# A nanobody against a zinc-finger-containing protein from Fimbriiglobus ruber

The target is a zinc-finger-containing protein from Fimbriiglobus ruber, possibly a single domain of it.

Target sequence: MSLFCPYCGSGAKLVLGRAIYADRWPNLSDKAFWACERYPTCDAYVGCHPGTETPLGRLANKELRGWKLKAHNSFDPLWKAKLAKRQREQGPDPKIRARGTGYQWLAGQLGIPVEQCHIGLFDADTCRRVVTLCEPYARRLHSRRAA

Starting nanobody, numbered sequentially along the chain: QVQLVESGGGSVQAGGSLRLSCAASGNTSSLSSFGWFRQAPGKEREGVAALISLIGLIYYADSVKGRFTVSLDNAKNTVYLQMNSLKPEDTALYYCAAGSKLSYSKQLKPEAYDYWGQGTQVTVSA

Computed backbone of the complex, before any changes:
Amino acid sequence: MSLFCPYCGSGAKLVLGRAIYADRWPNLSDKAFWACERYPTCDAYVGCHPGTETPLGRLANKELRGWKLKAHNSFDPLWKAKLAKRQREQGPDPKIRARGTGYQWLAGQLGIPVEQCHIGLFDADTCRRVVTLCEPYARRLHSRRAA
Amino acid sequence: QVQLVESGGGSVQAGGSLRLSCAASGNTSSLSSFGWFRQAPGKEREGVAALISLIGLIYYADSVKGRFTVSLDNAKNTVYLQMNSLKPEDTALYYCAAGSKLSYSKQLKPEAYDYWGQGTQVTVSA
Repeated sequence: MSLFCPYCGSGAKLVLGRAIYADRWPNLSDKAFWACERYPTCDAYVGCHPGTETPLGRLANKELRGWKLKAHNSFDPLWKAKLAKRQREQGPDPKIRARGTGYQWLAGQLGIPVEQCHIGLFDADTCRRVVTLCEPYARRLHSRRAA
Repeated sequence: QVQLVESGGGSVQAGGSLRLSCAASGNTSSLSSFGWFRQAPGKEREGVAALISLIGLIYYADSVKGRFTVSLDNAKNTVYLQMNSLKPEDTALYYCAAGSKLSYSKQLKPEAYDYWGQGTQVTVSA
């Protein structure tokens, strides 16, 4: 298994989070990341699925990491707002079900297969589309809480 | 529906090189991964190389590592297999495969793929 950097074409290497964040994020210091071989000159990296060396998505530079954060901030509140209903239904794994339903809705809105619909997999353009799509709904949630 | 068409097969002497191409057409925006497989007469189909194009992960079978290189031209929806330092043991019918699921642990397994080409013959003489 190898991973290439989409920005400079170099390979990628596994590092620990302390190599990226130093002391800024202690909870990430021992987590595995894939970083561009030229890091920090090429600032691309991505985390791994817990307990694995499998990357969560493509290597992401600062711009893409910022768009992923914006996408999460616009989308995640929408499915989290439904979490209390799932908990009242007393079915299994209410957070997993609420998040799964949210991503099914998002995949339909974006016109992509649900298996590929995870913000960690998106490029900057797709993240921008998520922000545009979700912003009106996120504003409505904020307005209801302020009232 | 996705259609896959392989080309670039042929005969070459040991130590030579060939480049296989796999052109994808149809609903290609749904694809997340591509694989190259081969099958020699009397043997099971085996995975040679795979690319999870969505995230840039590449896998090679141990028998071809360092000799074969997989790549993708997104503009042409075409996957390539550059085969260098060919050996008679590389003689086989080579298949292109494509899928829409992320099956990290099974990328060199046929069950990871939904679509298959008809194959292109590669023959390496001693």

Every structure and binding outcome described here comes from computation, with no experimental measurement behind it.

## The target's Gln116 helix and Thr54–Arg58 loop

Round 1 concerns Ser100Tyr, in the binder's CDR3, which is predicted to help binding. Serine only grazes the target's Glu115 and Gln116, whereas tyrosine makes a backbone hydrogen bond with Gln116. The larger residue probably settles this part of CDR3 against the target's helix. The variant becomes the working design.

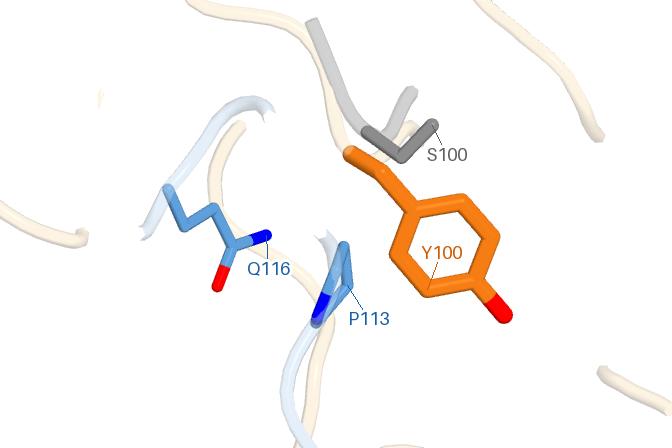
Ser100Tyr beside the target's Pro113 and Gln116, with the old side chain in gray, the new one in orange and target residues in blue. These views use one predicted model apiece and draw its polar contacts as dashes; the text counts only contacts that most of the models share.

Relative to the working design, Leu54Phe + Ile55Tyr makes the nanobody a far poorer predicted binder in round 2. In CDR2, Leu54 rests against the target's Gln116 and Leu121, and Ile55 against its Gly57 and Arg58. The variant cannot be placed reliably on the target and is dropped. Two aromatic rings may crowd a surface suited to aliphatic side chains, although their effects cannot be separated here.

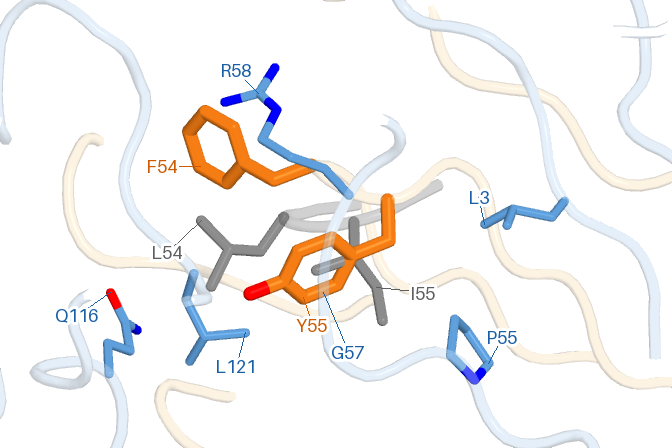
Leu54Phe + Ile55Tyr laid onto the earlier design's pose, near the target's Gly57, Arg58, Gln116 and Leu121.

Incorporating Ile55Asn in round 3 is expected to reduce affinity sharply. No dependable pose emerges, and isoleucine stays. Asparagine is similar in size but polar, which suggests that the contact with the target's Gly57 and Arg58 relies on a nonpolar surface.

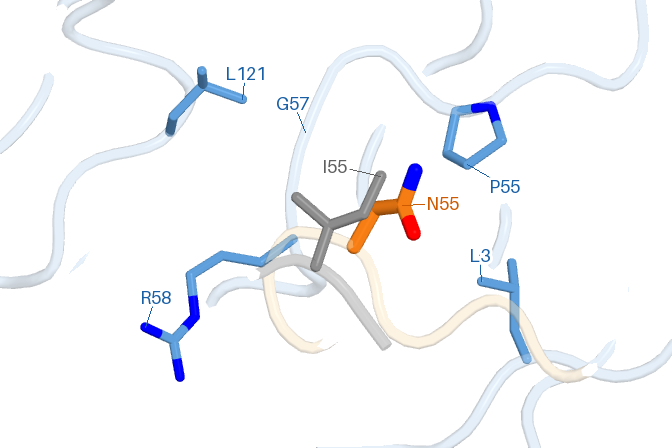
Ile55Asn beside the target's Pro55, Gly57 and Arg58.

In round 4, Leu54Trp leaves the nanobody a much weaker binder in the model. Its placement becomes uncertain, so leucine is retained. This single mutation suggests that the space by the target's Gln116 and Leu121 cannot accommodate a broad, rigid ring.

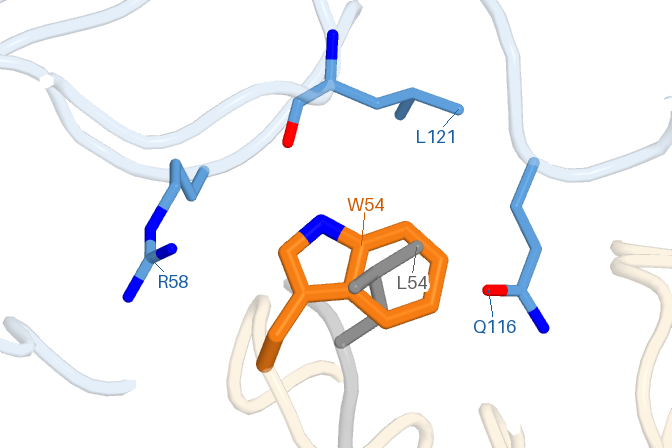
Leu54Trp laid onto the earlier design's pose, near the target's Arg58, Gln116 and Leu121.

If Tyr100Met is applied, as in round 5, predicted binding goes down. Tyrosine has its backbone hydrogen bond with the target's Gln116, while the methionine variant has no well-defined pose and is set aside. A flexible hydrophobic chain may support the loop less well than the ring does.

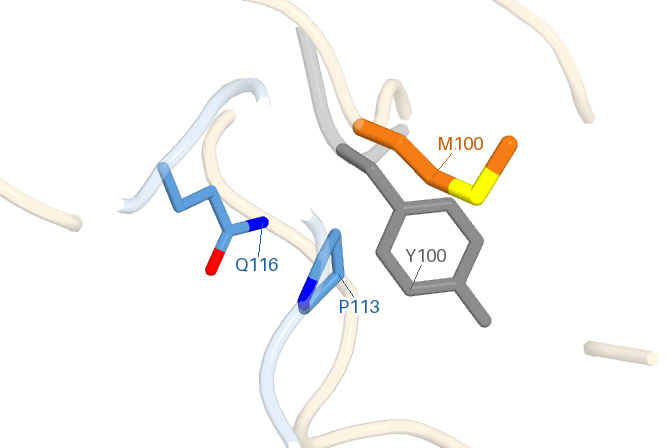
Tyr100Met beside the target's Pro113 and Gln116.

Round 6 turns to Tyr104Gly, which hurts computed binding severely. Tyr104, in CDR3, lies against the target's Thr54, and without it the complex cannot be modelled with confidence. Glycine removes the packing surface and may also loosen the loop. Tyrosine is kept.

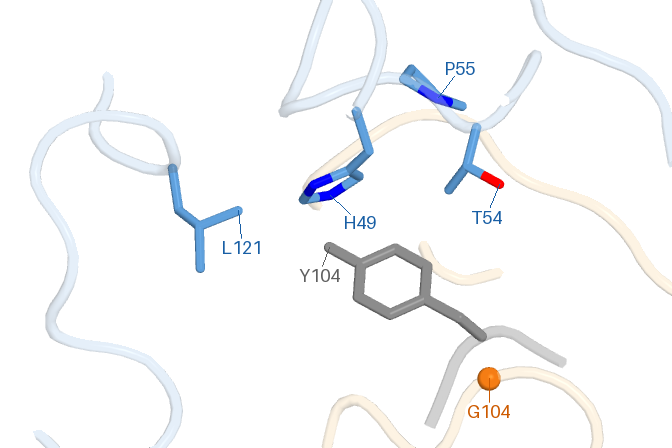
Tyr104Gly near the target's His49, Thr54, Pro55 and Leu121.

Compared with the working design, Leu54Phe + Tyr100Trp gives a much poorer predicted binder in round 7. Both original residues contact the target's Gln116, Leu54 by packing and Tyr100 by a hydrogen bond, and replacing them leaves no trustworthy pose. The pair is discarded. Crowding at position 54 would agree with round 4, but the contribution of Trp100 remains unknown.

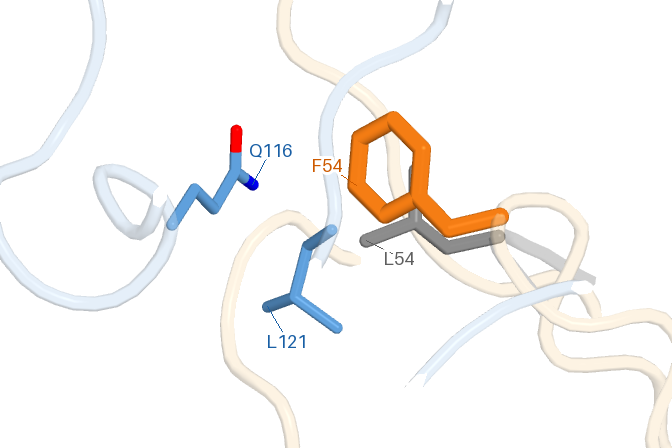
Leu54Phe, one of the two mutations, beside the target's Gln116 and Leu121.

## The target's N-terminal strand and its surroundings

Introducing Leu57Ala + Ile58Phe in round 8 is predicted to boost affinity. Of Leu57's contacts with the target's Met1, Leu3 and Pro55, alanine keeps only Met1. Phe58, like isoleucine, forms a main-chain hydrogen bond with the target's Ser2 and leans on its Phe4. Elsewhere, the binder's Ser32 gains a hydrogen bond to the target's Gln116. A small adjustment of the pose could explain the gain, but neither mutation can be credited alone. Both enter the working design.

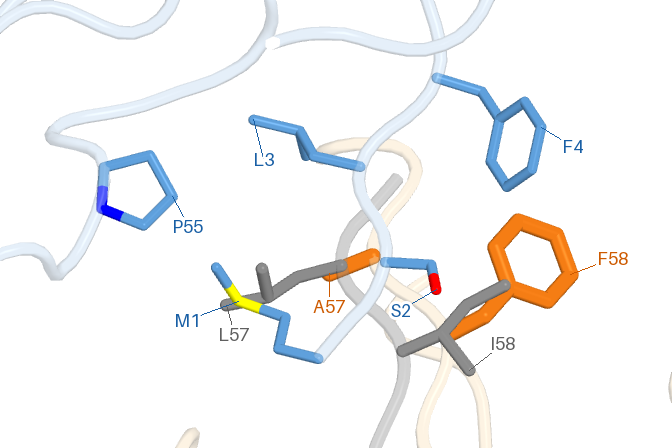
Leu57Ala + Ile58Phe beside the target's Met1, Ser2, Leu3, Phe4 and Pro55.

Gly56Leu, in round 9, leaves the nanobody a far stronger predicted binder. Glycine already pairs with the target's Phe4 through a hydrogen bond between their backbones. Leucine preserves that bond and adds packing against the target's Phe4 and Pro6, probably covering a hydrophobic patch that glycine leaves bare. The mutation is carried forward.

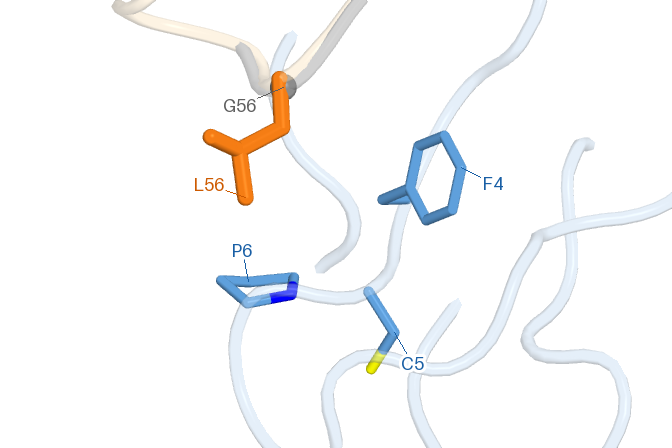
Gly56Leu beside the target's Phe4, Cys5 and Pro6.

If Ala57Tyr + Tyr104Leu is applied in round 10, modelled binding falls steeply. Ala57 touches the target's Met1 and Tyr104 its Thr54, but the variant has no convincing pose and is not kept. Either added bulk at 57 or the loss of the ring at 104 could be responsible.

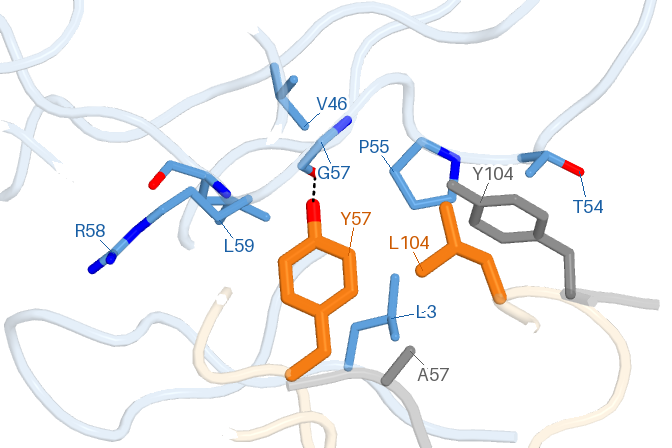
Ala57Tyr + Tyr104Leu near the target's Leu3, Thr54, Pro55 and Gly57.

Round 11 examines Leu56Tyr, which helps predicted binding. The backbone bond to the target's Phe4 and the packing on its Phe4 and Pro6 all persist, so the contacts alone do not explain the gain. A flat ring may fit these aromatic and proline surfaces better than a branched chain. Tyr56 joins the working design.

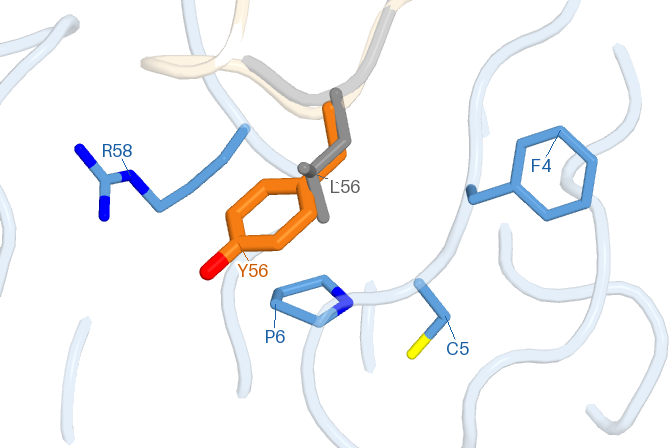
Leu56Tyr beside the target's Phe4, Pro6 and Arg58.

## Contacts across the three binder loops

Relative to the working design, Leu54Ile + Ile55Met makes the nanobody a roughly equivalent predicted binder in round 12. Ile54 retains the backbone hydrogen bond with the target's Arg58 and the packing on its Gln116, but loses its Leu121. Met55 keeps the target's Gly57 and exchanges Arg58 for Pro55 and Leu121. The Leu121 contact thus passes between neighbours, and the changes may offset each other. The working design is unchanged.

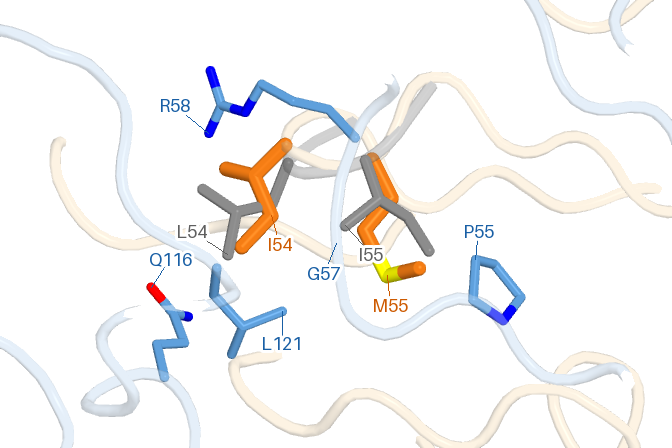
Leu54Ile + Ile55Met among the target's Pro55, Gly57, Arg58, Gln116 and Leu121.

Incorporating Ser32Ala + Tyr104Leu in round 13 is expected to reduce affinity greatly. In CDR1, alanine still touches the target's Gln116 but cannot make serine's hydrogen bond. Leu104 still meets the target's Thr54, perhaps less fully than tyrosine. The loss cannot be assigned to either mutation, and both are dropped.

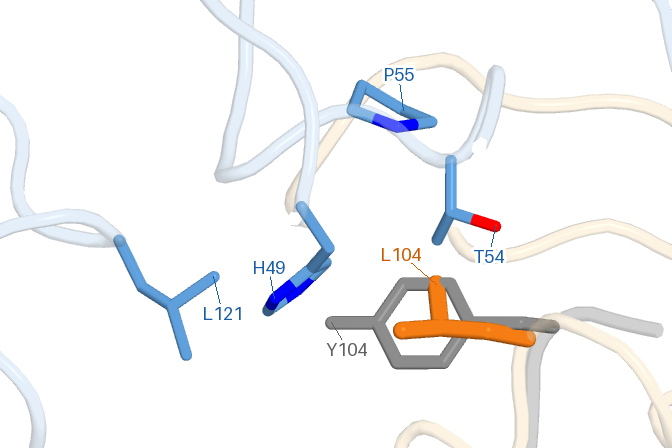
Tyr104Leu, one of the two mutations, near the target's His49, Thr54, Pro55 and Leu121.

In round 14, Ser32Tyr + Phe58Gln leaves the nanobody a stronger binder by prediction. Tyr32 replaces the hydrogen bond to the target's Gln116 with packing, so that bond appears dispensable. Gln58 keeps the main-chain bond to the target's Ser2 and the contact with its Phe4. Meanwhile, the binder's Leu54 stops packing on the target's Gln116, and Ile55 on its Arg58. These shifts do not clearly account for the improvement, and neither mutation is tested alone. Both pass into the working design.

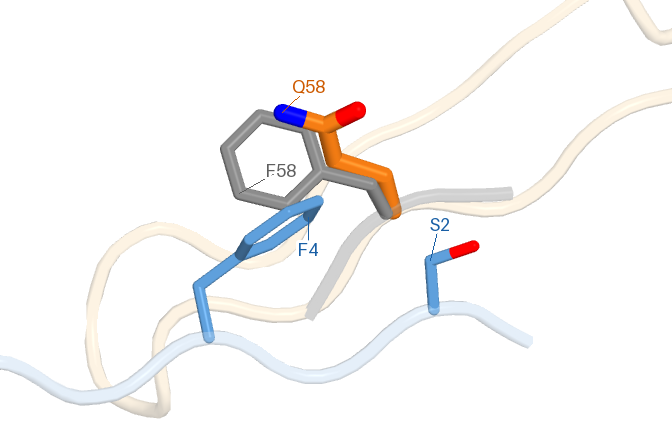
Phe58Gln, one of the two mutations, beside the target's Ser2 and Phe4.

If Tyr104Asn is applied in round 15, computed binding drops sharply. Asparagine still reaches the target's Thr54, so merely touching that residue seems insufficient. Together with the glycine and leucine variants, this suggests a need for tyrosine's broad ring, which is retained.

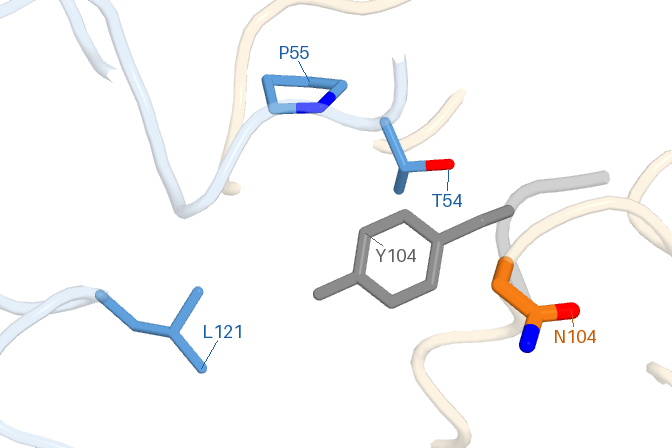
Tyr104Asn near the target's Thr54, Pro55 and Leu121.

Round 16 considers Tyr100Val, which hurts predicted binding badly. In the working design, Tyr100 now packs on the target's Pro113 as well as making its backbone hydrogen bond with Gln116. Valine loses both and only brushes the target's Glu115 and Gln116, much as serine does. The ring probably helps position the backbone for that bond, and tyrosine stays.

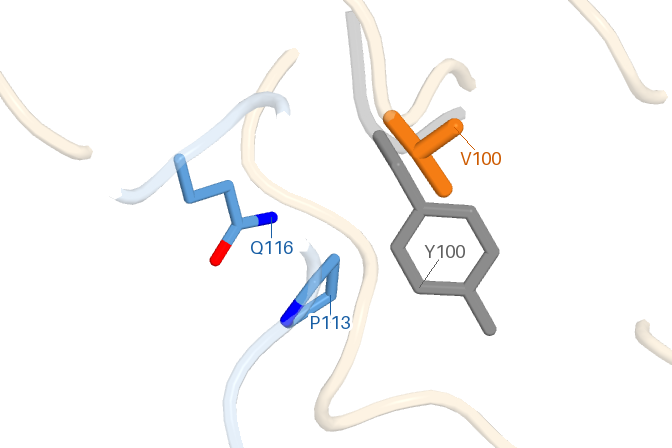
Tyr100Val beside the target's Pro113 and Gln116.

Against the working design, Ile55Arg makes the nanobody a far poorer predicted binder in round 17. Isoleucine rests on the target's Gly57, whereas the arginine variant cannot be positioned with confidence and is not adopted. A long, charged side chain probably suits this nonpolar contact poorly, especially with the target's positively charged Arg58 nearby.

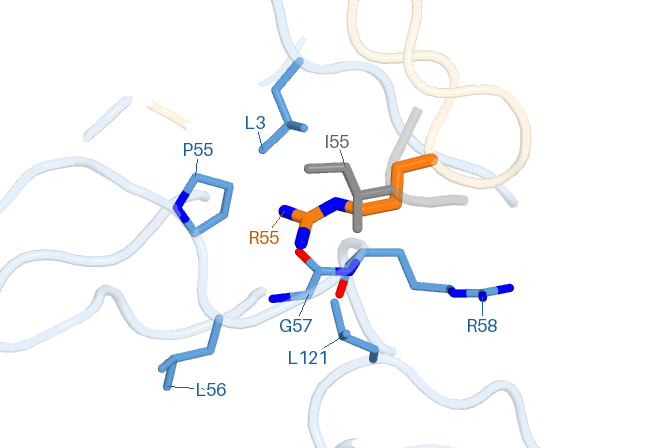
Ile55Arg laid onto the earlier design's pose, near the target's Pro55, Gly57, Arg58 and Leu121.

## The interface as a whole

The best design overall is the working design from round 14, which differs from the start by Ser32Tyr + Gly56Tyr + Leu57Ala + Ile58Gln + Ser100Tyr. It is predicted to bind far better than the starting nanobody, and its interface is modelled with confidence.

Its sequence is: QVQLVESGGGSVQAGGSLRLSCAASGNTSSLYSFGWFRQAPGKEREGVAALISLIYAQYYADSVKGRFTVSLDNAKNTVYLQMNSLKPEDTALYYCAAGYKLSYSKQLKPEAYDYWGQGTQVTVSA

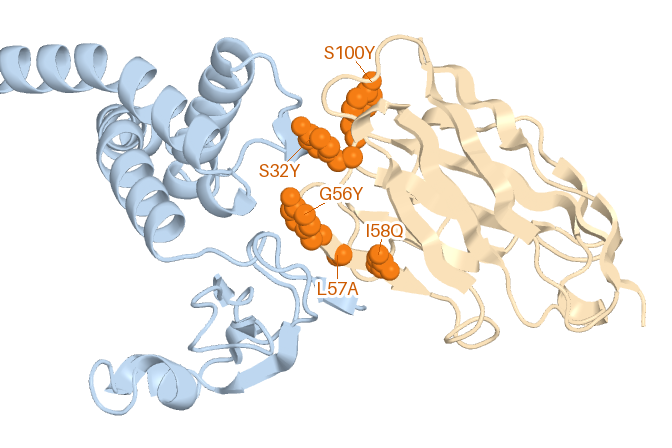
The whole final complex, with the target in pale blue, the binder in pale orange and the side chains that differ from the start as orange spheres.

Along the target's N-terminal strand, the predictions favor main-chain pairing of binder positions 56 and 58 with Phe4 and Ser2. Position 56 does best with a large side chain, tyrosine ahead of leucine and both well ahead of glycine. In the best design, that tyrosine covers the target's Phe4, Pro6 and Arg58. Position 58 accepts varied chemistry, and alanine suffices at 57, which touches the target's Met1 along with the binder's Tyr59.

Around the target's Pro113 and Gln116, the predictions favor tyrosine at binder position 100, supported by Ser30. Tyrosine at 32 also fits there, although its benefit is seen only in combination. The binder's Leu102 covers the target's Leu121, and position 104 appears to need its tyrosine against the target's Thr54.

Beside the target's Gly57 and Arg58, binder positions 54 and 55 favor medium-sized, nonpolar, nonaromatic side chains. The predictions argue against bulky rings at 54, polar or charged residues at 55, and replacing either Tyr100 or Tyr104 with a nonaromatic residue.